The target was a type II toxin-antitoxin system RelE/ParE family toxin from Poribacteria bacterium.

Target sequence: MYELILTRNAERDLQRLDAKIQRQVRSKLERLCENCDEYPHQALKGPYKGKFKLPCGNYRAIYTYDKRTRTVEVTRIQHRSSVYERT

Starting minibinder sequence: SSPIERFFAAAVAAVARGPSEDEIRAVFVQAVREGLSPPELAARIRAGLREVKRSPRASERDYEQVARVLRFLARNWDELDALHRRLQ

Predicted complex (target, then binder):
């Protein structure tokens, strides 16, 4: 099982969401950590090159993972429309 | 408590202060000399991260400093692994 790390930005992004959406995002991140070796990671391009996205309803968790330390690190949680605007 | 347990407790406290990369490296090198492999180091630091997440006394800075130590381990993995193999 991978351990979840939220950066300061990701924690702030999460806290701004409604409580129900926060629980949904946390639940999807937990499942990602439980199945990280098998998960079909969706790579990002442009300014997020080297990172991946986890769809969470209308939001995307932007993350990296490391197989040796067995960690998943979330750097941002943004609305799907905001991700496209920032590329 | 074992020397290894005291060592990890000291490493976590040192990380909370924001130690230099040289100080972090010295802690990892000493742990390897005491017999810990990089996978064992990662597992123990992950356990420490879980404890920080559960602790009402732990600050957000404590959490981020433990995460910083994990990233440092990832960057220096091959060097530490080579040292570990040499000491077997």
């Amino acid at each position: 099982m991978y351990e979840l790390i939220l950066t300061r930005n990701a924690e702030r992004d999460l806290q701004r969401l409604d409580a129900k959406i926060q629980r949904q995002v946390r639940s999807k991140l937990e499942r990602l950590c439980e199945n990280c070796d098998e998960y079909p990671h969706q790579a990002l391009k442009g300014p997020y090159k080297g990172k991946f996205k986890l769809p969470c309803g209308n939001y995307r968790a932007i993350y990296t993972y490391d197989k040796r330390t067995r960690t998943v690190e979330v750097t941002r949680i943004q609305h799907r429309s905001s991700v496209y605007e920032r590329t | 408590s074992s020397p290894i347990e005291r060592f990890f407790a000291a490493a976590v406290a040192a990380v909370a202060r924001g130690p230099s990369e040289d100080e972090i490296r010295a802690v990892f090198v000493q742990a390897v000399r005491e017999g810990l492999s990089p996978p064992e180091l990662a597992a123990r630091i992950r356990a420490g991260l879980r404890e920080v997440k559960r602790s009402p006394r732990a600050s957000e800075r404590d959490y981020e400093q433990v995460a910083r130590v994990l990233r440092f381990l990832a960057r220096n993995w091959d060097e530490l692994d080579a040292l570990h193999r040499r000491l077997q």

All structures and binding outcomes described here were predicted by computation, not measured experimentally.

## Step 1: Arg71Val

The starting design served as the first template. Arg71Val replaced an arginine in binder helix 4 that formed a salt bridge with target Glu73. The variant was predicted to bind far more weakly than the template and was not retained. No reliable pose emerged, so the valine's contacts could not be assigned. A short, uncharged side chain cannot make the salt bridge, which may have helped to fix the binder in place.

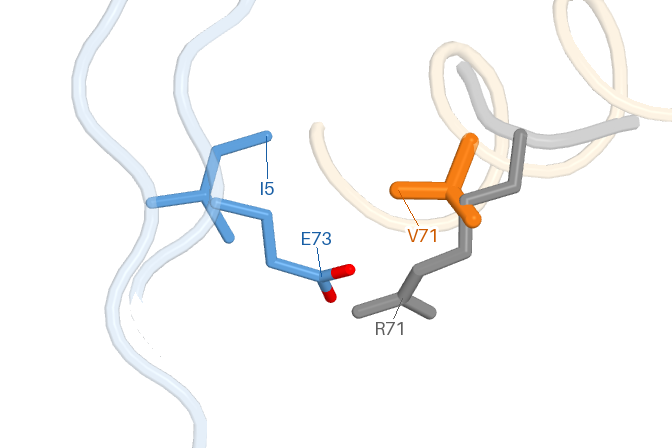
Arg71Val is shown with target Ile5 and Glu73, with the old side chain in gray, the new one in orange and target residues in blue. Only one of the repeated predictions is pictured each time, with dashes for its possible hydrogen bonds; only those that persist from model to model count as bonds in the text.

## Step 2: Glu64Met

Glu64Met altered a helix 4 glutamate that lay against target Arg8 and formed a salt bridge with it. In short, binding was likely unchanged, and the template was kept. Methionine still rested on Arg8. Elsewhere, binder Arg71 gained packing against target Glu73, while binder Tyr63 and Leu70 lost theirs against target Ile5 and Thr69, respectively. The charge pair at position 64 appeared dispensable.

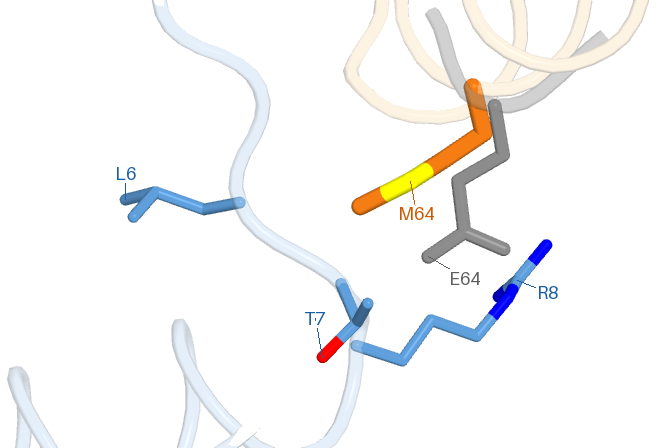
Glu64Met is shown with target Leu6, Thr7 and Arg8.

## Step 3: Ala67Val

Ala67Val enlarged a helix 4 residue in contact with target Ile5. The predicted effect on binding was favorable, and the variant became the template. Valine kept the Ile5 contact, binder Tyr63 lost its own, and binder Leu70 now reached target Thr71. The added methyl groups probably filled the space beside the hydrophobic isoleucine more completely.

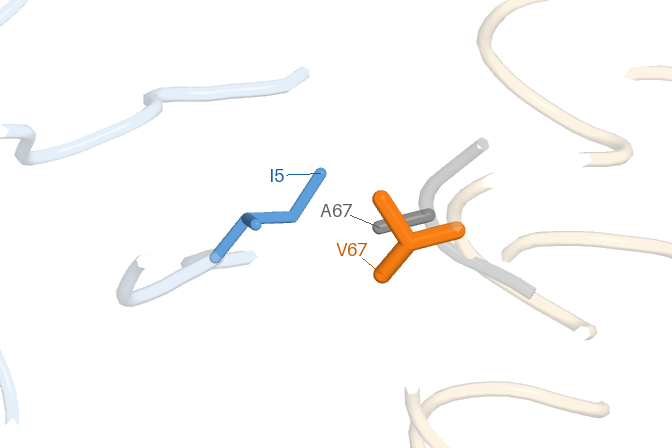
Ala67Val is shown with target Ile5.

## Step 4: Arg50Gly/Glu60His

Arg50Gly/Glu60His replaced Arg50 in helix 3, which packed and formed a salt bridge with target Glu3, and Glu60 in helix 4, which paired with target Arg8. The variant was expected to bind more weakly than the template and was set aside. Gly50 only grazed Glu3, while His60 lay against Arg8. The lost charge pairs or glycine's tendency to destabilize helices could have been responsible, but this step did not separate the substitutions.

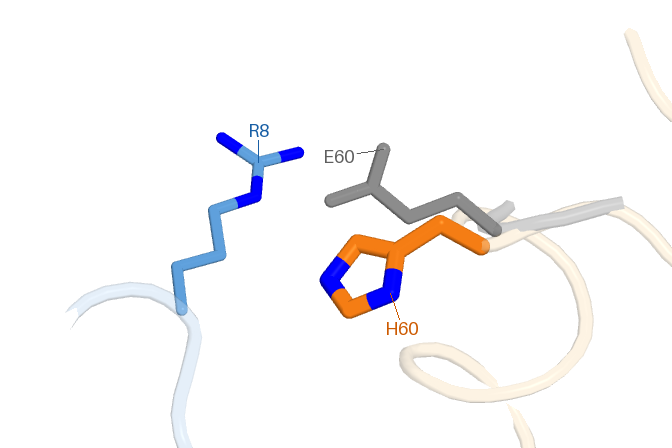
Glu60His is shown with target Arg8.

## Step 5: Glu60Gln

Glu60Gln exchanged the glutamate paired with target Arg8 for a neutral residue of similar size. The likely result was no change in binding, so the template stood. Glutamine made only marginal contact with Arg8. This salt bridge thus seemed to contribute little, suggesting that the decline in step 4 arose from Gly50 or from the histidine itself.

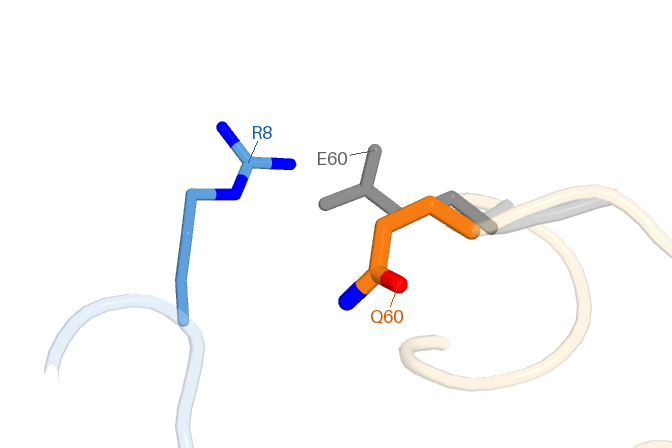
Glu60Gln is shown with target Arg8.

## Step 6: Glu21Asp

Glu21Asp shortened a helix 2 side chain that had no consistent contact with the target. The computed effect on binding was neutral, and the substitution was not kept. Aspartate also made no lasting contact, as would be expected for a conservative change outside the interface.

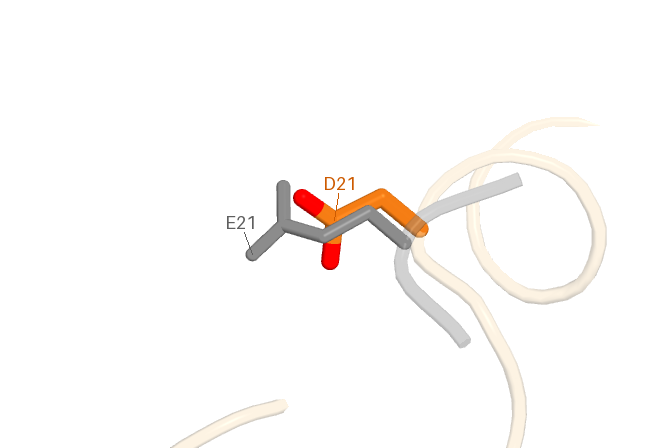
Glu21Asp is shown, with no target residue close enough to be drawn.

## Step 7: Glu60Trp

Glu60Trp put a large aromatic residue in place of the glutamate bridged to target Arg8. The variant was predicted to bind more strongly than the template and replaced it, carrying Val67 forward. Tryptophan spread across target Thr7, Arg8 and Glu11. Because removing the charge with glutamine had been neutral, the gain probably came from the broad indole ring covering the nonpolar parts of these side chains. The smaller histidine had reached only Arg8.

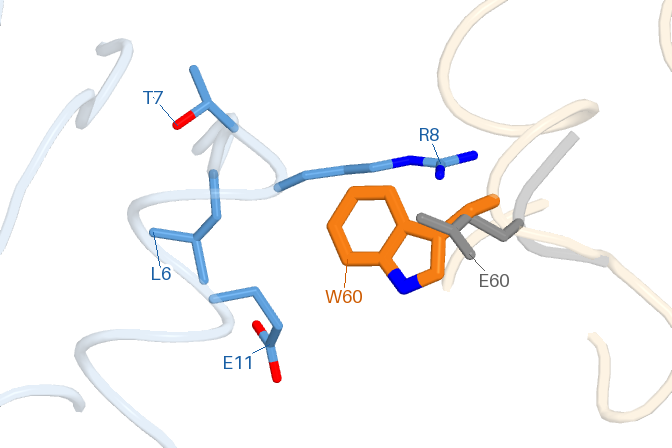
Glu60Trp is shown with target Leu6, Thr7, Arg8 and Glu11.

## Step 8: Arg50Glu

Arg50Glu reversed the charge of the helix 3 residue that lay against target Glu3 in a salt bridge. In brief, binding was likely far worse, and Arg50 was retained. Glu50 sat near the equally negative Glu3, and the pose shifted. Binder Tyr63 gained a hydrogen bond to Glu3, binder Val67 moved against Glu3, and binder Arg68 met target Ile5. Binder Arg46 lost its packing with target Glu3 and Arg70, as did binder Leu49 with Ile5. Replacing attraction with repulsion plausibly drove this rearrangement.

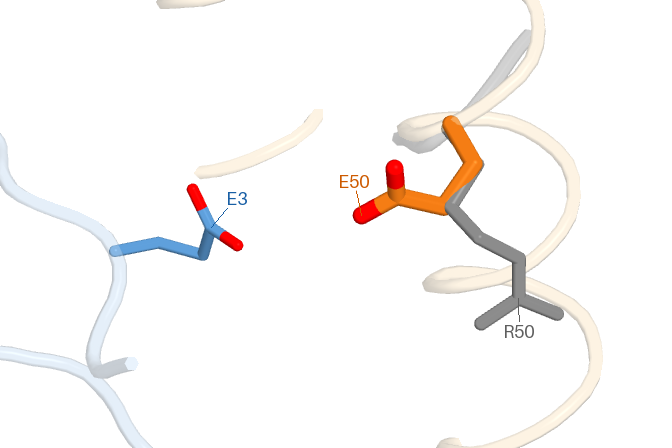
Arg50Glu is shown with target Glu3, with the old binder superimposed on the new pose.

## Step 9: Leu70Phe/Asp78Pro

Leu70Phe/Asp78Pro changed two helix 4 residues: Leu70 touched target Thr69 and Thr71, and Asp78 formed a salt bridge with target Arg68. The modelled effect on binding was detrimental, and neither substitution was kept. Phenylalanine contacted the same threonines, whereas proline scarcely reached Arg68. The missing salt bridge, helix distortion by proline and the bulk of the ring were all possible causes.

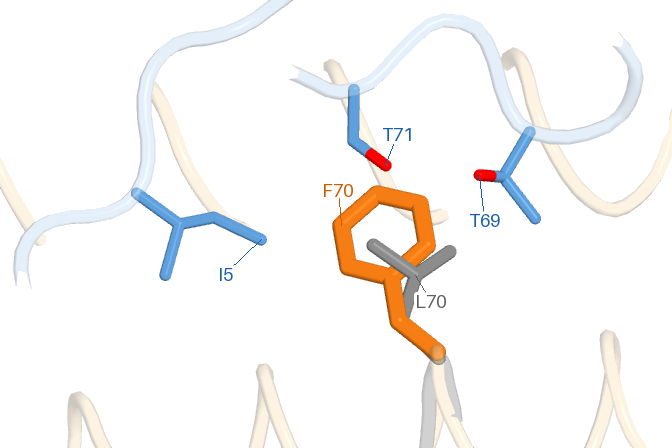
Leu70Phe is shown with target Ile5, Thr69 and Thr71.

## Step 10: Glu21Asp

Glu21Asp was repeated on the template containing Trp60, where Glu21 still lacked a stable target contact. The variant was expected to bind on par with the template and was not adopted. Aspartate again stayed clear of the target, which presumably explained the result.

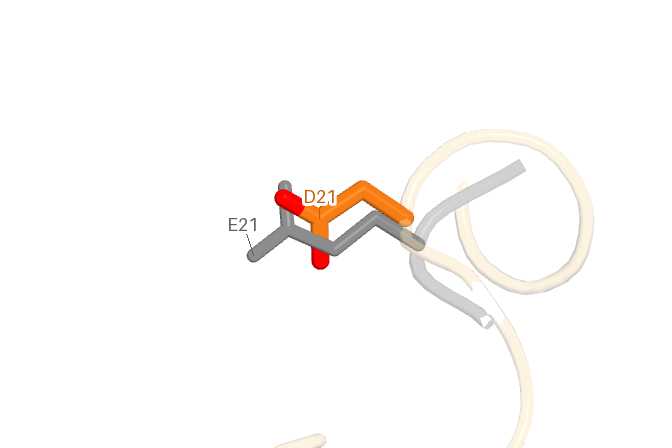
The repeated Glu21Asp substitution is shown, with no target residue near enough to be drawn.

## Step 11: Pro19Ala/Leu70Ile

Pro19Ala/Leu70Ile replaced a loop proline with no persistent target contact and the helix 4 leucine resting on target Thr69 and Thr71. The likely result was better binding, and both substitutions entered the template. Ala19 remained outside the interface, Ile70 kept the threonine contacts, and binder Leu73 gained contact with Thr69. Isoleucine's different branching may have seated the helix more snugly, although an indirect contribution from the loop could not be excluded.

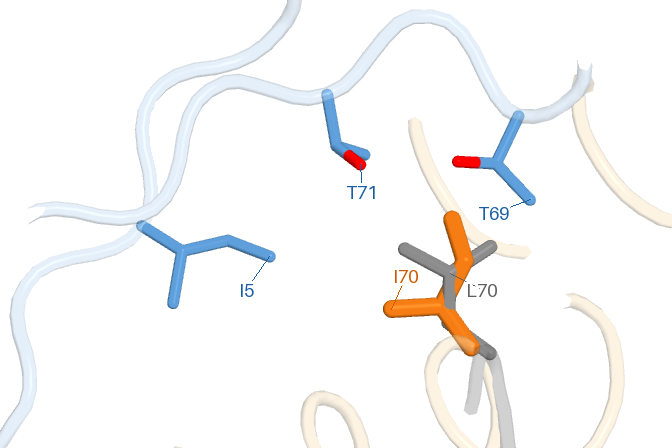
Leu70Ile is shown with target Ile5, Thr69 and Thr71.

## Step 12: Leu49Phe/Tyr63Gln

Leu49Phe/Tyr63Gln altered Leu49 in helix 3, which contacted target Glu3 and Ile5, and Tyr63 in helix 4, which hydrogen-bonded to the backbone of target Leu6. The predicted effect on binding was unfavorable, and the template was unchanged. Phe49 preserved the leucine's contacts, but Gln63 no longer engaged the target consistently. Glutamine was probably too short to reach the backbone, though crowding by Phe49 might also have mattered.

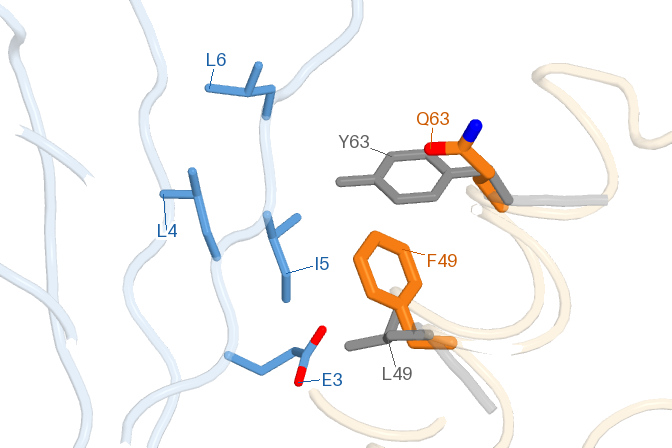
Leu49Phe/Tyr63Gln is shown with target Glu3, Leu4, Ile5 and Leu6.

## Step 13: Ala74Gln

Ala74Gln lengthened a helix 4 residue whose backbone hydrogen-bonded to target Arg68. The variant was predicted to bind about as well as the template and was not carried forward. Glutamine kept that bond, lay against target Asp66 and Thr69, and hydrogen-bonded to target Thr69 and Thr71. Binder Ala42 also gained contact with Thr69, while binder Ile70 lost contact with Thr71. The added contacts did not account for the neutral outcome; the cost of stripping water from polar groups may have offset them.

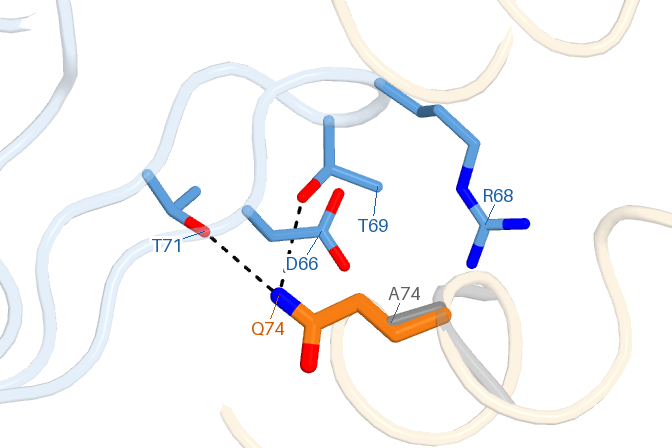
Ala74Gln is shown with target Asp66, Arg68, Thr69 and Thr71.

## Step 14: Trp60Glu/Val67Trp

Trp60Glu/Val67Trp replaced the helix 4 tryptophan covering target Thr7, Arg8 and Glu11, together with the valine on target Ile5. In short, binding was likely much worse, and the variant was dropped. Glu60 only brushed Arg8. Trp67 contacted target Ile5, Thr7 and Glu73 and hydrogen-bonded to the last. Binder Tyr63 regained its Ile5 contact, but the backbone of binder Ala74 lost its bond to target Arg68. Reversing step 7 probably explained part of the decline, and its size suggested that Trp67 was also too bulky, although that substitution was not tested alone.

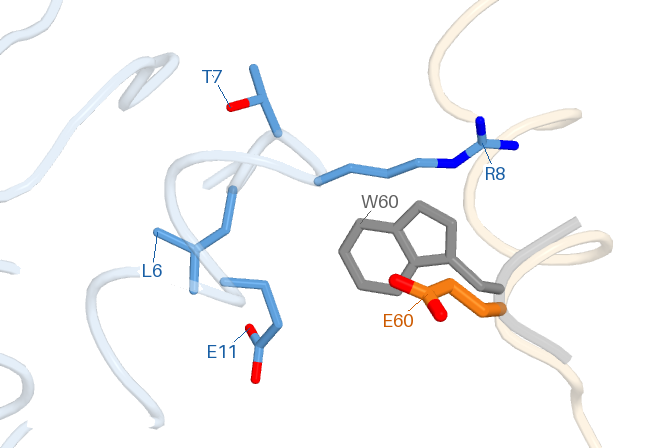
Trp60Glu is shown with target Leu6, Thr7, Arg8 and Glu11.

## Step 15: Pro39Glu

Pro39Glu changed a helix 3 proline that made no sustained contact with the target. The computed effect on binding was neutral, and proline was retained. Glutamate did not engage the target either, so its charge apparently had little bearing on the interface.

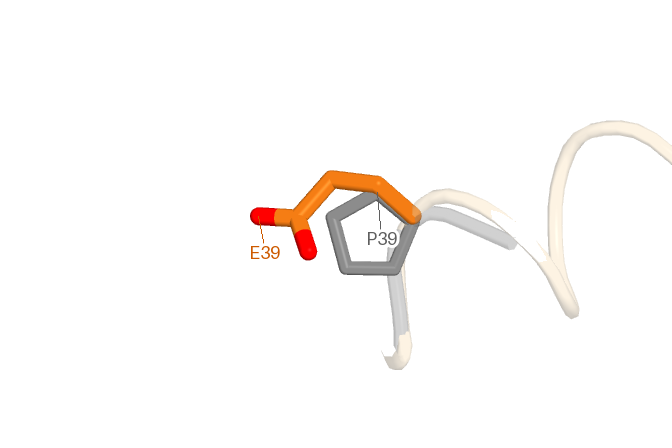
Pro39Glu is shown, with no target residue close enough to be drawn.

## Step 16: Ile70Tyr

Ile70Tyr introduced an aromatic ring where the helix 4 isoleucine met target Thr69 and Thr71. The variant was expected to bind more weakly than the template and was not kept. Tyrosine retained those contacts, reached target Ile5 and hydrogen-bonded to Thr71, so the contacts alone did not explain the result. A large ring may have fitted this site poorly, which would also be consistent with the Phe70 variant in step 9.

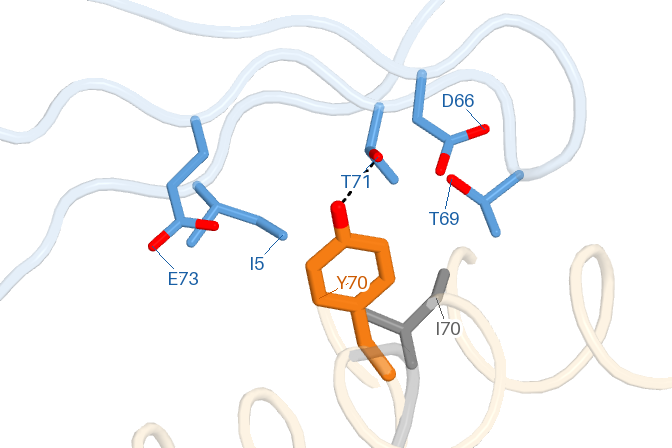
Ile70Tyr is shown with target Ile5, Asp66, Thr69, Thr71 and Glu73.

## Step 17: Lys53Ala/Glu64Arg

Lys53Ala/Glu64Arg replaced Lys53 in helix 3, which formed a salt bridge with target Glu3 and a hydrogen bond to the backbone of target Leu4, and Glu64 in helix 4, which by now only skimmed target Arg8. The likely result was far worse binding, and the template stood. Ala53 had no stable target contact, Arg64 brought a positive charge close to Arg8, and binder Leu73 lost contact with target Thr69. Both the missing lysine interactions and the new repulsion could have contributed.

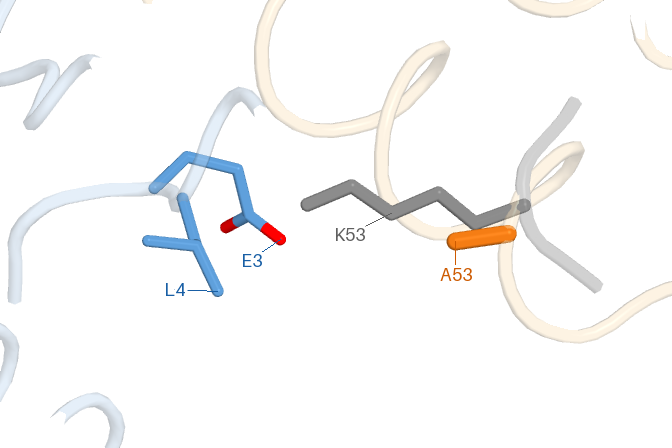
Lys53Ala is shown with target Glu3 and Leu4.

## Final design and target preferences

The highest-ranked design was the template from step 11, which carried Pro19Ala/Glu60Trp/Ala67Val/Leu70Ile. It was predicted to bind far better than the starting design, and its interface was modelled with confidence.

Final sequence: SSPIERFFAAAVAAVARGASEDEIRAVFVQAVREGLSPPELAARIRAGLREVKRSPRASWRDYEQVVRVIRFLARNWDELDALHRRLQ

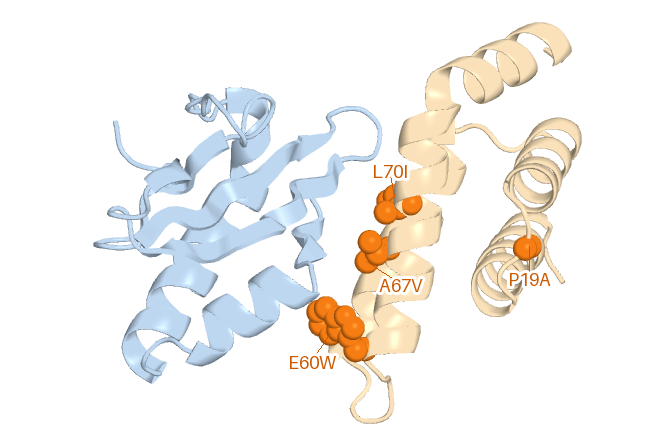
The final complex is shown with the target in pale blue, the binder in pale orange and the side chains that differ from the start as orange spheres.

The predictions favored nonpolar side chains on binder helix 4, each sized to its site: tryptophan at position 60 over target Thr7, Arg8 and Glu11, valine at 67 against target Ile5, and a branched aliphatic residue at 70 against target Thr69 and Thr71. The benefits of Trp60 and Val67 were each seen in isolation, whereas Ile70 was introduced only together with Ala19.

Around this packing, the predictions favored complementary charges, most clearly binder Arg50 opposite target Glu3 and binder Arg71 opposite target Glu73. Paired substitutions gave less direct support for keeping binder Lys53 near target Glu3, binder Asp78 near target Arg68, and binder Tyr63 within reach of the target Leu6 backbone. Binder Arg46, Leu49, Leu73 and Trp77 also lined the interface but were never varied alone.

The single substitutions at binder positions 21, 39, 64 and 74 made little predicted difference, even when they added hydrogen bonds. The features to avoid, according to the predictions, were a negative charge at 50, loss of the arginine at 71 and tyrosine at 70. With less certainty, they also argued against a bulky ring at 67, a positive charge at 64, and glycine or proline in place of the helical residues that formed salt bridges.